Biochemist: The target is a PepSY domain-containing protein from Rhodobacterales: MKTLLAAATTLCLLAQVAHAQDDDAPSPEAVERIMTMLSEMRCEMSPDDIEVEDEGGYDLDDVICEDQGQMDIKLDADFNEVSRRLE

The starting nanobody, numbered sequentially along its chain, is: EVQLVESGGGLVKPGGSLRLSCAASGFTPSMRALAWFRQAPGKEREFVSAISTLGRTKYADSVKGRFTISRDNAKNSLYLQMNSLRAEDTAVYYCAAGYLGSKRTVTVEPDVWGQGTLVTVSS

In silico complex, binder last:
């Protein structure tokens, strides 16, 4: 007599999958998510410098982080950092 | 939606000081570069000062050493301390928001403008 109801609460929102724009223009939702992530890392960039890669990842050009200077960052489609390059 | 409301304008004598404030609301202001512009009667709006999300500052040459920009992200506020005021500083001062970028930048082309506050420097 132990009821463990896994409430499957999910769900969420379907991401309204941002429909593909041209390959260099991220959706507004992706922009917001990337800019928020950068702010939490104490970094800044212009959203005009975000490019979408053909496979759904993102190139972040000219990111400036506190104490680290300017860099380029690549993200995968789930917004995980894949690499960064100091300039 | 982002809204910017300036305050603190007024009449001041040459050599005096004045502090402008700009209250930001709506979007997350801490993720935006913020700036002050001004427009004197009969002139184009011109850049005065900007501050990045990381606190990096920029000033027009005409105000360096006299004006100090600052921001308080906890209060969503932008400030401009104006010292050693001169008659040519008389203008409507605008708060603005945008980004520091290579293609488009807040020092030239802000995304959002406030309504303005009048500063008059006169004997």
């Amino acid at each position: 007599m132990k009821t463990l109801l896994a409430a499957a609460t999910t769900l969420c929102l379907l991401a309204q999958v941002a429909h593909a724009q041209d390959d260099d223009a991220p959706s507004p939702e992706a922009v917001e998510r990337i800019m928020t992530m950068l702010s939490e890392m104490r970094c800044e960039m212009s959203p005009d410098d975000i490019e979408v890669e053909d496979e759904g990842g993102y190139d972040l050009d000219d990111v400036i982080c506190e104490d680290q200077g300017q860099m380029d960052i690549k993200l995968d489609a789930d917004f995980n950092e894949v690499s960064r390059r100091l300039e | 939606e982002v809204q910017l409301v300036e305050s603190g304008g007024g009449l001041v004598k040459p050599g005096g000081s004045l502090r402008l404030s700009c209250a930001a609301s709506g979007f997350t202001p801490s993720m935006r570069a913020l700036a002050w512009f001004r427009q004197a009667p009969g002139k184009e709006r011109e850049f005065v000062s900007a501050i990045s999300t990381l606190g990096r500052t920029k000033y027009a040459d005409s105000v360096k050493g006299r004006f100090t920009i600052s921001r308080d992200n906890a209060k969503n506020s932008l400030y401009l301390q104006m010292n050693s005021l001169r008659a040519e500083d008389t203008a409507v001062y605008y708060c603005a928001a945008g980004y520091l970028g290579s293609k488009r930048t807040v020092t030239v082309e802000p995304d959002v403008w406030g309504q303005g506050t009048l500063v008059t420097v006169s004997s």

Every structure and outcome we discuss is a computed prediction, not a measurement.

The first round makes E109->D in the binder's CDR3. What happens?

Structural biologist: The edit is expected to reduce affinity. E109 has no stable contact with the target, and the variant cannot be placed reliably, so the contacts don't explain why a shorter acid does worse. The starting design remains our reference, the best so far.

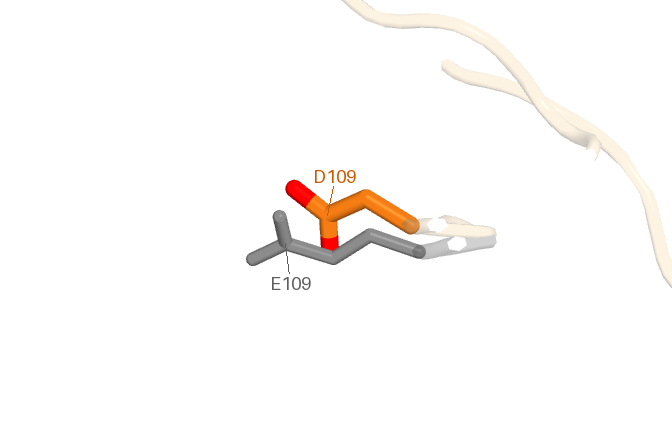
E109->D is overlaid on the reference pose, old side chain gray and new orange, with no target residue (blue in close-ups) near enough to draw. Here and below, any dashes link polar atoms that lie close in one sampled model; the text counts only contacts that most of the models share.

Biochemist: What about S52->E with L54->V, in CDR2?

Structural biologist: The modelled interaction gets weaker, so neither is kept. In the reference, S52 hydrogen-bonds to target E44, and L54 rests against target R42, C43 and E44. The variant's pose is uncertain. A glutamate could repel E44 and valine could fall short of leucine's reach, but their effects can't be separated.

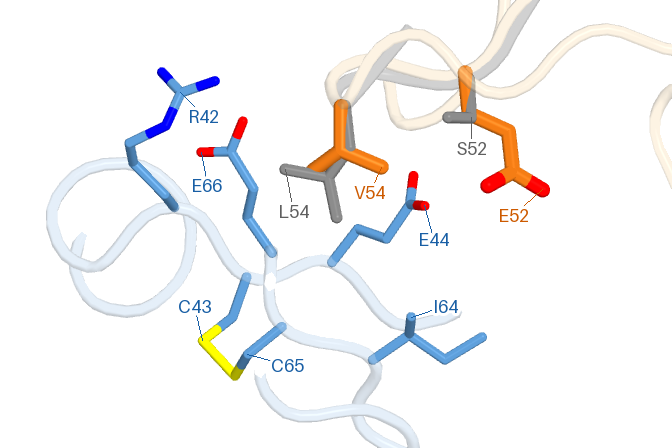
S52->E and L54->V are overlaid on the reference pose near target R42, C43, E44 and I64.

Biochemist: And S52->L together with R56->K, in the same loop?

Structural biologist: This is expected to be a weaker binder, and the reference stands. Both original residues engage target E44, S52 by a hydrogen bond and R56 by a salt bridge. No dependable pose emerges, but leucine lacks serine's hydroxyl, and lysine may fit the carboxylate less well than arginine.

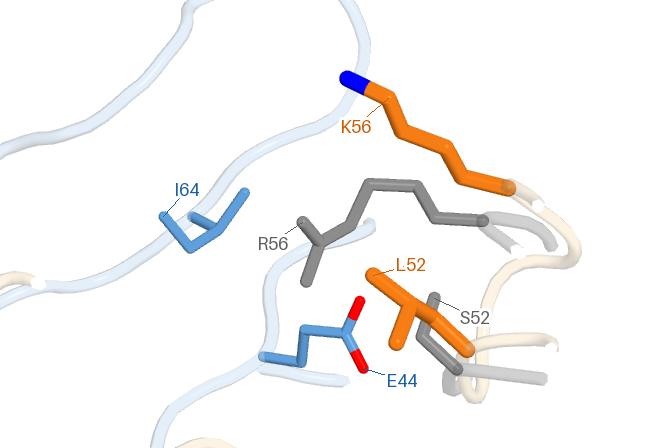
S52->L and R56->K are shown with target E44 and I64.

Biochemist: How does M31->I in CDR1 fare alongside T53->V in CDR2?

Structural biologist: Together they are expected to reduce affinity, and the pair is set aside. Binder M31 lies against target M35, while T53 hydrogen-bonds to target E44 through both backbone and side chain. Valine lacks the hydroxyl and isoleucine is less flexible than methionine, but the new contacts are unresolved and neither edit can be singled out.

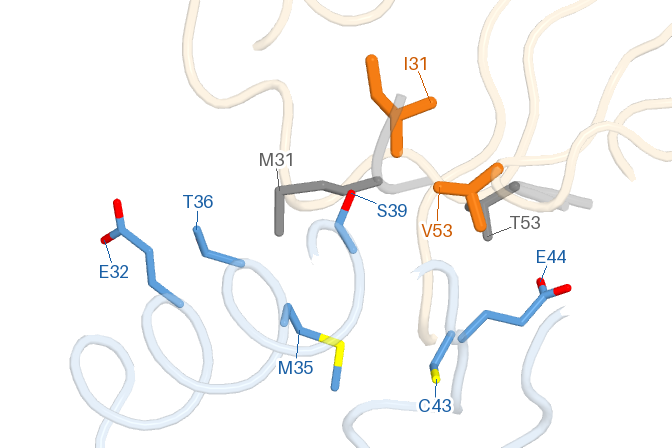
M31->I and T53->V appear with target E32, M35, T36 and E44.

Biochemist: What does S30->Y in CDR1 do when paired with R56->S?

Structural biologist: It gives a weaker modelled interaction, so both are dropped. Binder S30 makes no lasting contact, whereas R56 pairs with target E44. The variant has no clear placement. Losing that salt bridge is a plausible cost, though the bulky tyrosine could also contribute.

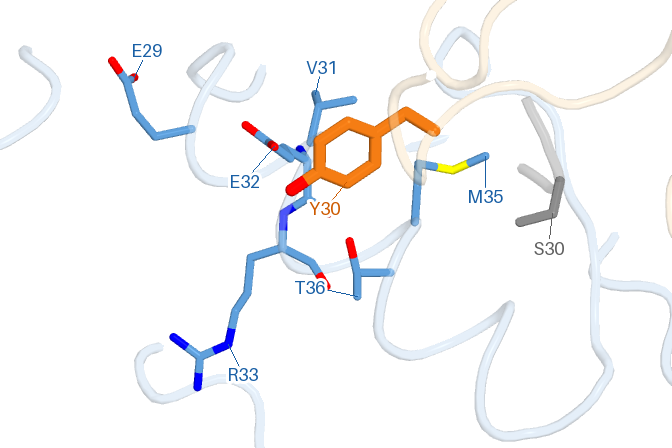
S30->Y is overlaid on the reference pose near target E32, M35 and T36.

Biochemist: And T53->V on its own?

Structural biologist: That is expected to enhance affinity, and it becomes the reference. V53 gives up the side-chain hydrogen bond to target E44 but keeps the backbone one, suggesting the hydroxyl is dispensable. CDR3's contacts shift too. Binder L100 now meets target E44 and forms a backbone hydrogen bond to S46, while Y99 trades target S46 for V31. These gains may outweigh the lost salt bridge between binder R104 and target D48.

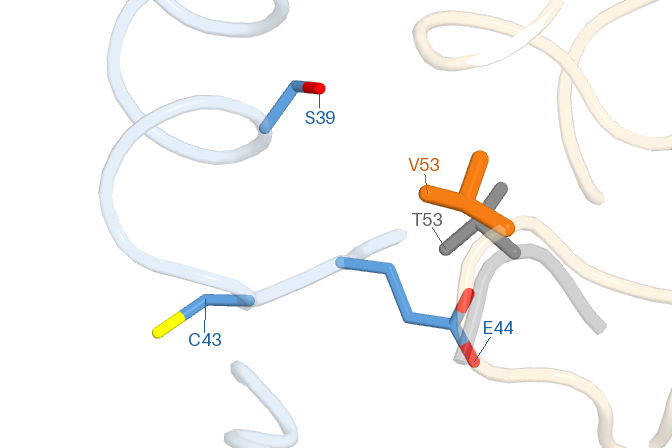
T53->V is shown beside target S39, C43 and E44.

Biochemist: What follows from L100->Q in CDR3?

Structural biologist: The modelled interaction gets much weaker, and leucine stays. L100 sits against target E44 and S46, with its backbone bond to S46. Glutamine's contacts can't be assigned, but a polar amide probably replaces that nonpolar packing poorly.

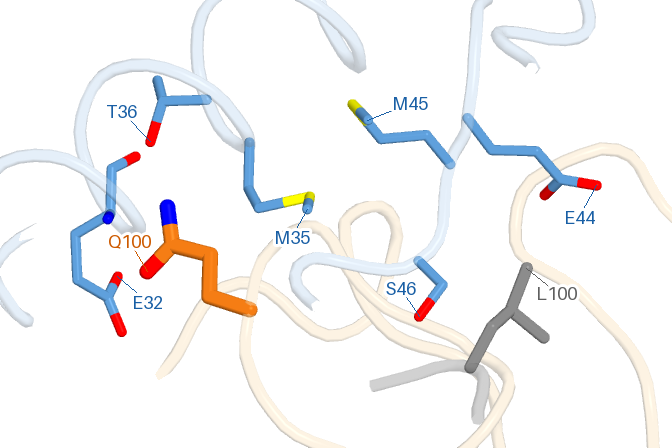
L100->Q is overlaid on the reference pose near target E44, M45 and S46.

Biochemist: How about V53->R in CDR2?

Structural biologist: It is expected to be a far weaker binder, so valine is retained. V53 makes a backbone hydrogen bond to target E44, which arginine could in principle preserve, yet no convincing pose results. My inference is that a long, charged side chain fits badly where compact threonine and valine are accepted.

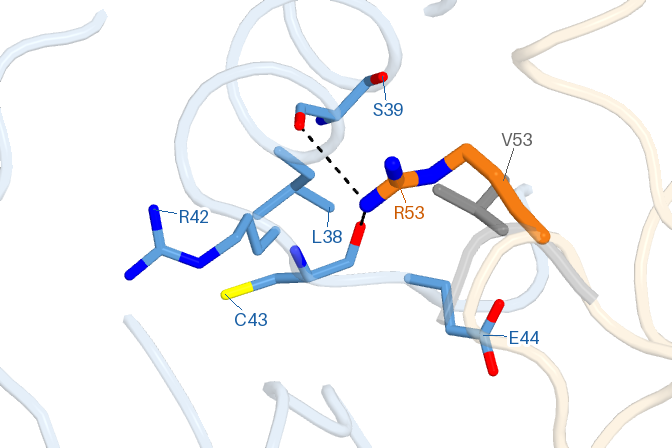
V53->R appears with target L38, S39, R42, C43 and E44.

Biochemist: What does the round with L100->T show?

Structural biologist: The edit is expected to reduce affinity sharply and is discarded. The variant's placement is unclear, but threonine is shorter and more polar than leucine, so it may fail to cover target E44 and S46.

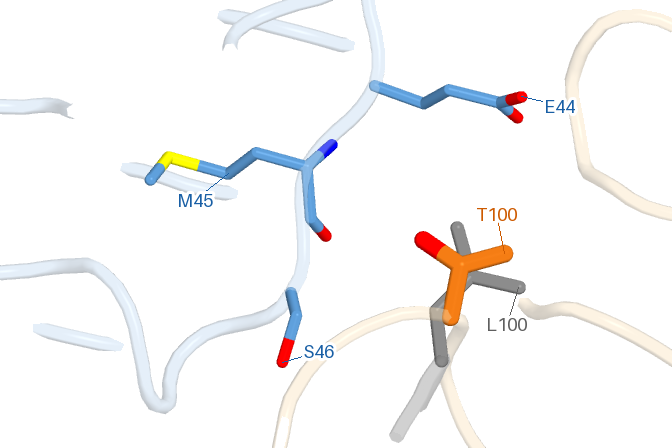
L100->T is overlaid on the reference pose beside target E44, M45 and S46.

Biochemist: And S52->T?

Structural biologist: The modelled interaction weakens, leaving the reference unchanged. Threonine keeps a hydroxyl like the one S52 offers target E44, but there is no trustworthy pose to show it bonding. Its extra methyl may crowd the site, which would also fit the results for the pairs containing glutamate or leucine here.

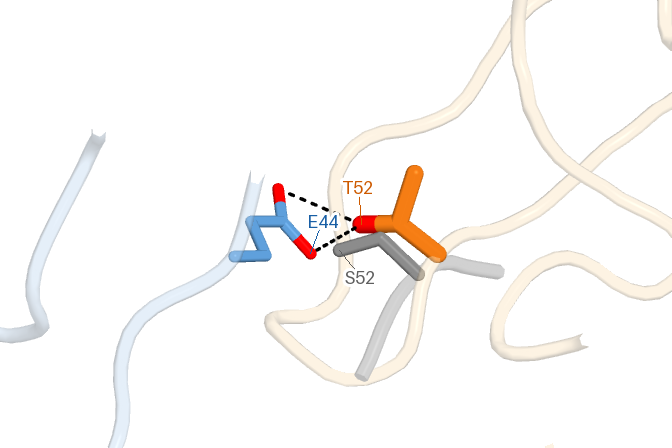
S52->T is shown with target E44.

Biochemist: What comes of L54->M in CDR2 with G101->T in CDR3?

Structural biologist: That variant is expected to be a weaker binder and isn't carried forward. L54 now nestles against target R42, C43, E44, I64 and C65, with a backbone hydrogen bond to E44, while G101 only grazes target S46. The new contacts are uncertain. Methionine might fit less snugly, or threonine might restrict a backbone that glycine leaves flexible.

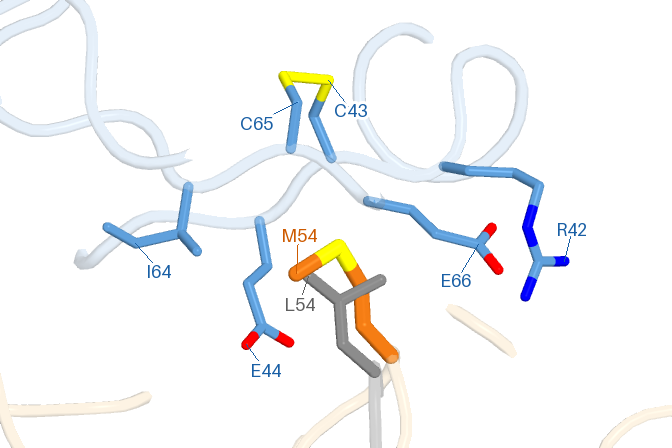
L54->M is shown among target R42, C43, E44, I64 and C65.

Biochemist: What happens with Y99->H in CDR3?

Structural biologist: Predicted affinity is about the same, so the reference keeps tyrosine. Y99 touches target V31, M35 and P47 and hydrogen-bonds to E32. The smaller histidine retains only P47, while binder R56 picks up target I64. This suggests that tyrosine's reach to the target helix is not essential.

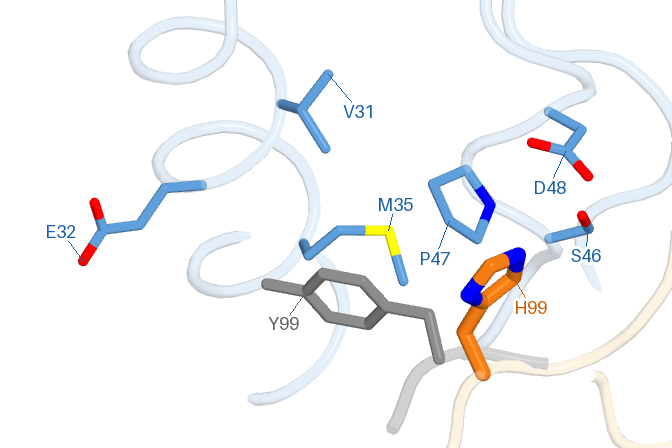
Y99->H appears with target V31, E32, M35 and P47.

Biochemist: And P29->I in CDR1 with K58->D in CDR2?

Structural biologist: The modelled interaction gets stronger, and both edits enter the reference. Neither position holds a stable target contact before or after. Elsewhere, binder L100 gains target M45, and Y99 loses target V31 and M35. Replacing proline could alter the loop's shape, and the other edit reverses a charge, but the contacts don't clearly explain the gain or show which edit supplies it.

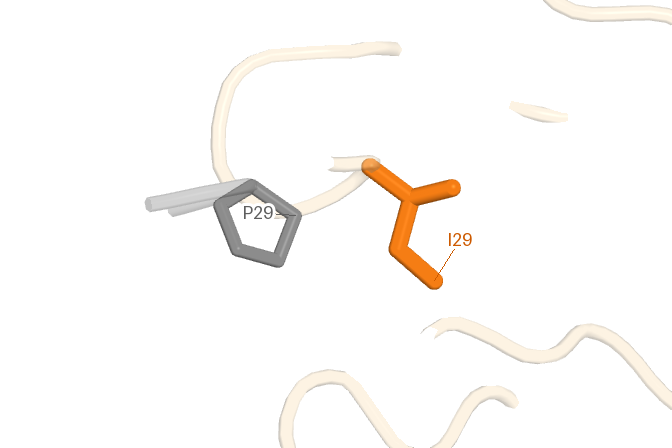
P29->I is shown with no target residue near enough to draw.

Biochemist: How do Y99->F and L100->N fare together?

Structural biologist: They are expected to reduce affinity greatly, so neither stays. In the reference, Y99 contacts target P47, while L100 lies against target E44 and M45 and keeps its backbone bond to S46. The variant can't be positioned with confidence. Earlier polar replacements make asparagine the likelier cause, though this round doesn't isolate it.

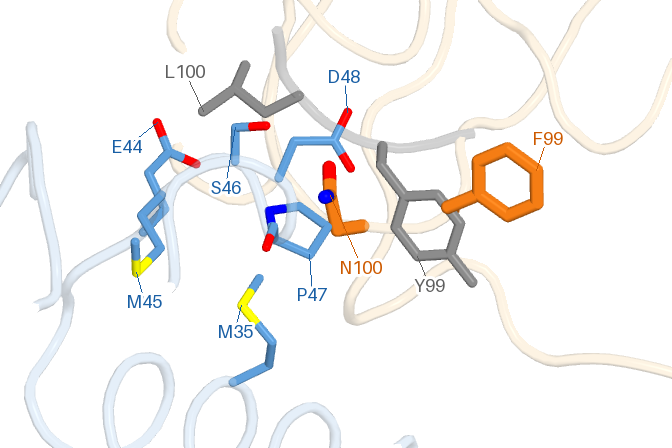
Y99->F and L100->N are overlaid on the reference pose near target E44, M45, S46 and P47.

Biochemist: What about L100->F?

Structural biologist: The modelled interaction becomes far weaker, and leucine remains. No reliable pose shows phenylalanine taking over the contacts with target E44, M45 and S46. Being hydrophobic is apparently not enough, and the site seems to need leucine's size and shape as well.

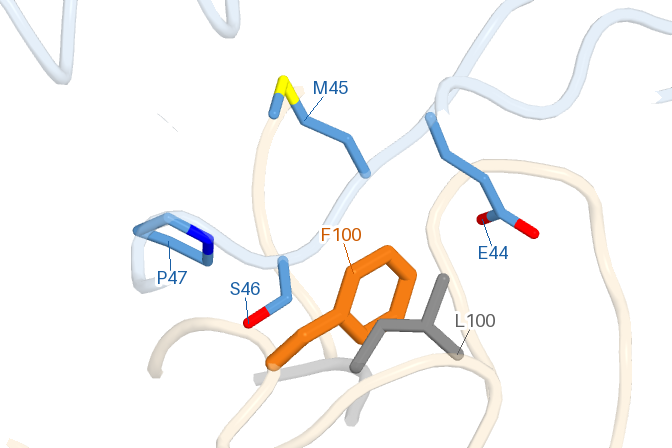
L100->F is shown with target E44, M45, S46 and P47.

Biochemist: What does M31->I do in the current reference?

Structural biologist: The result is expected to be a much stronger binder, and it becomes the reference. Binder M31 touches target M35 and S39, whereas I31 settles against E32, M35 and T36 on that helix. Binder Y99 also regains target V31 and M35. The branched side chain may fit the helix better, but context matters: M31->I with T53->V did worse than the start, while T53->V alone did better. The difference now is the presence of I29 and D58 in the binder.

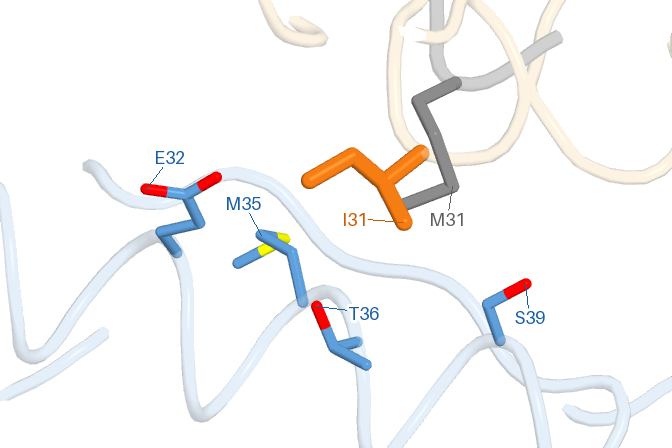
M31->I appears beside target E32, M35, T36 and S39.

Biochemist: And G101->S in CDR3?

Structural biologist: The modelled interaction is essentially unchanged, so glycine stays. G101 just brushes target S46, and serine brushes S46 and D48, apparently too lightly to matter.

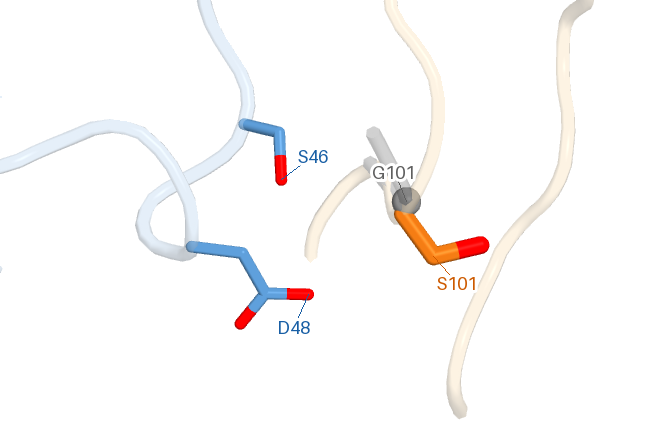
G101->S is shown with target S46 and D48.

Biochemist: Which design comes out best overall?

Structural biologist: The one carrying P29->I, M31->I, T53->V and K58->D, which is expected to bind far more strongly than the start: EVQLVESGGGLVKPGGSLRLSCAASGFTISIRALAWFRQAPGKEREFVSAISVLGRTDYADSVKGRFTISRDNAKNSLYLQMNSLRAEDTAVYYCAAGYLGSKRTVTVEPDVWGQGTLVTVSS

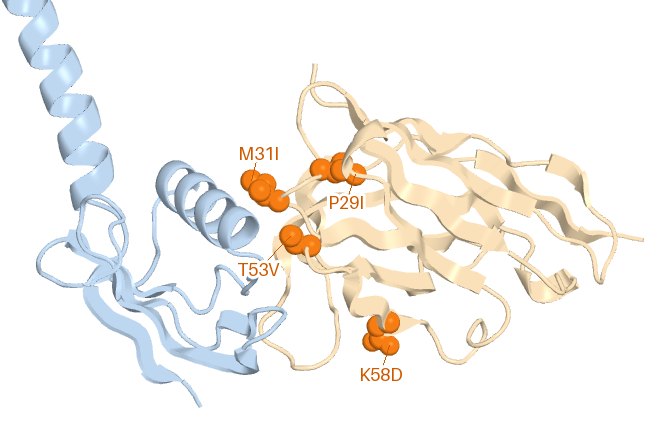
The whole final complex is shown with the target pale blue, the binder pale orange and the side chains that differ from the start as orange spheres.

Biochemist: So what does this target want from a binder?

Structural biologist: The predictions favor a grip centered on the target loop around E44. CDR2 holds that glutamate with a small hydroxyl at S52, a salt bridge from R56, and backbone hydrogen bonds from compact V53 and from L54, which also covers target R42 and C43. From CDR3, leucine at 100 fits against target E44, M45 and S46, while S102 hydrogen-bonds to target D49. At binder position 99, either tyrosine or histidine supplies a ring against target P47.

On the target helix around M35, the predictions favor isoleucine at binder position 31, though that benefit appears only with I29 and D58 present. They disfavor polar residues or phenylalanine at binder position 100, arginine at 53, larger side chains at 52 and, for unclear reasons, aspartate at 109. Keeping L54 and R56 also looks prudent, although their replacements appear only in paired edits.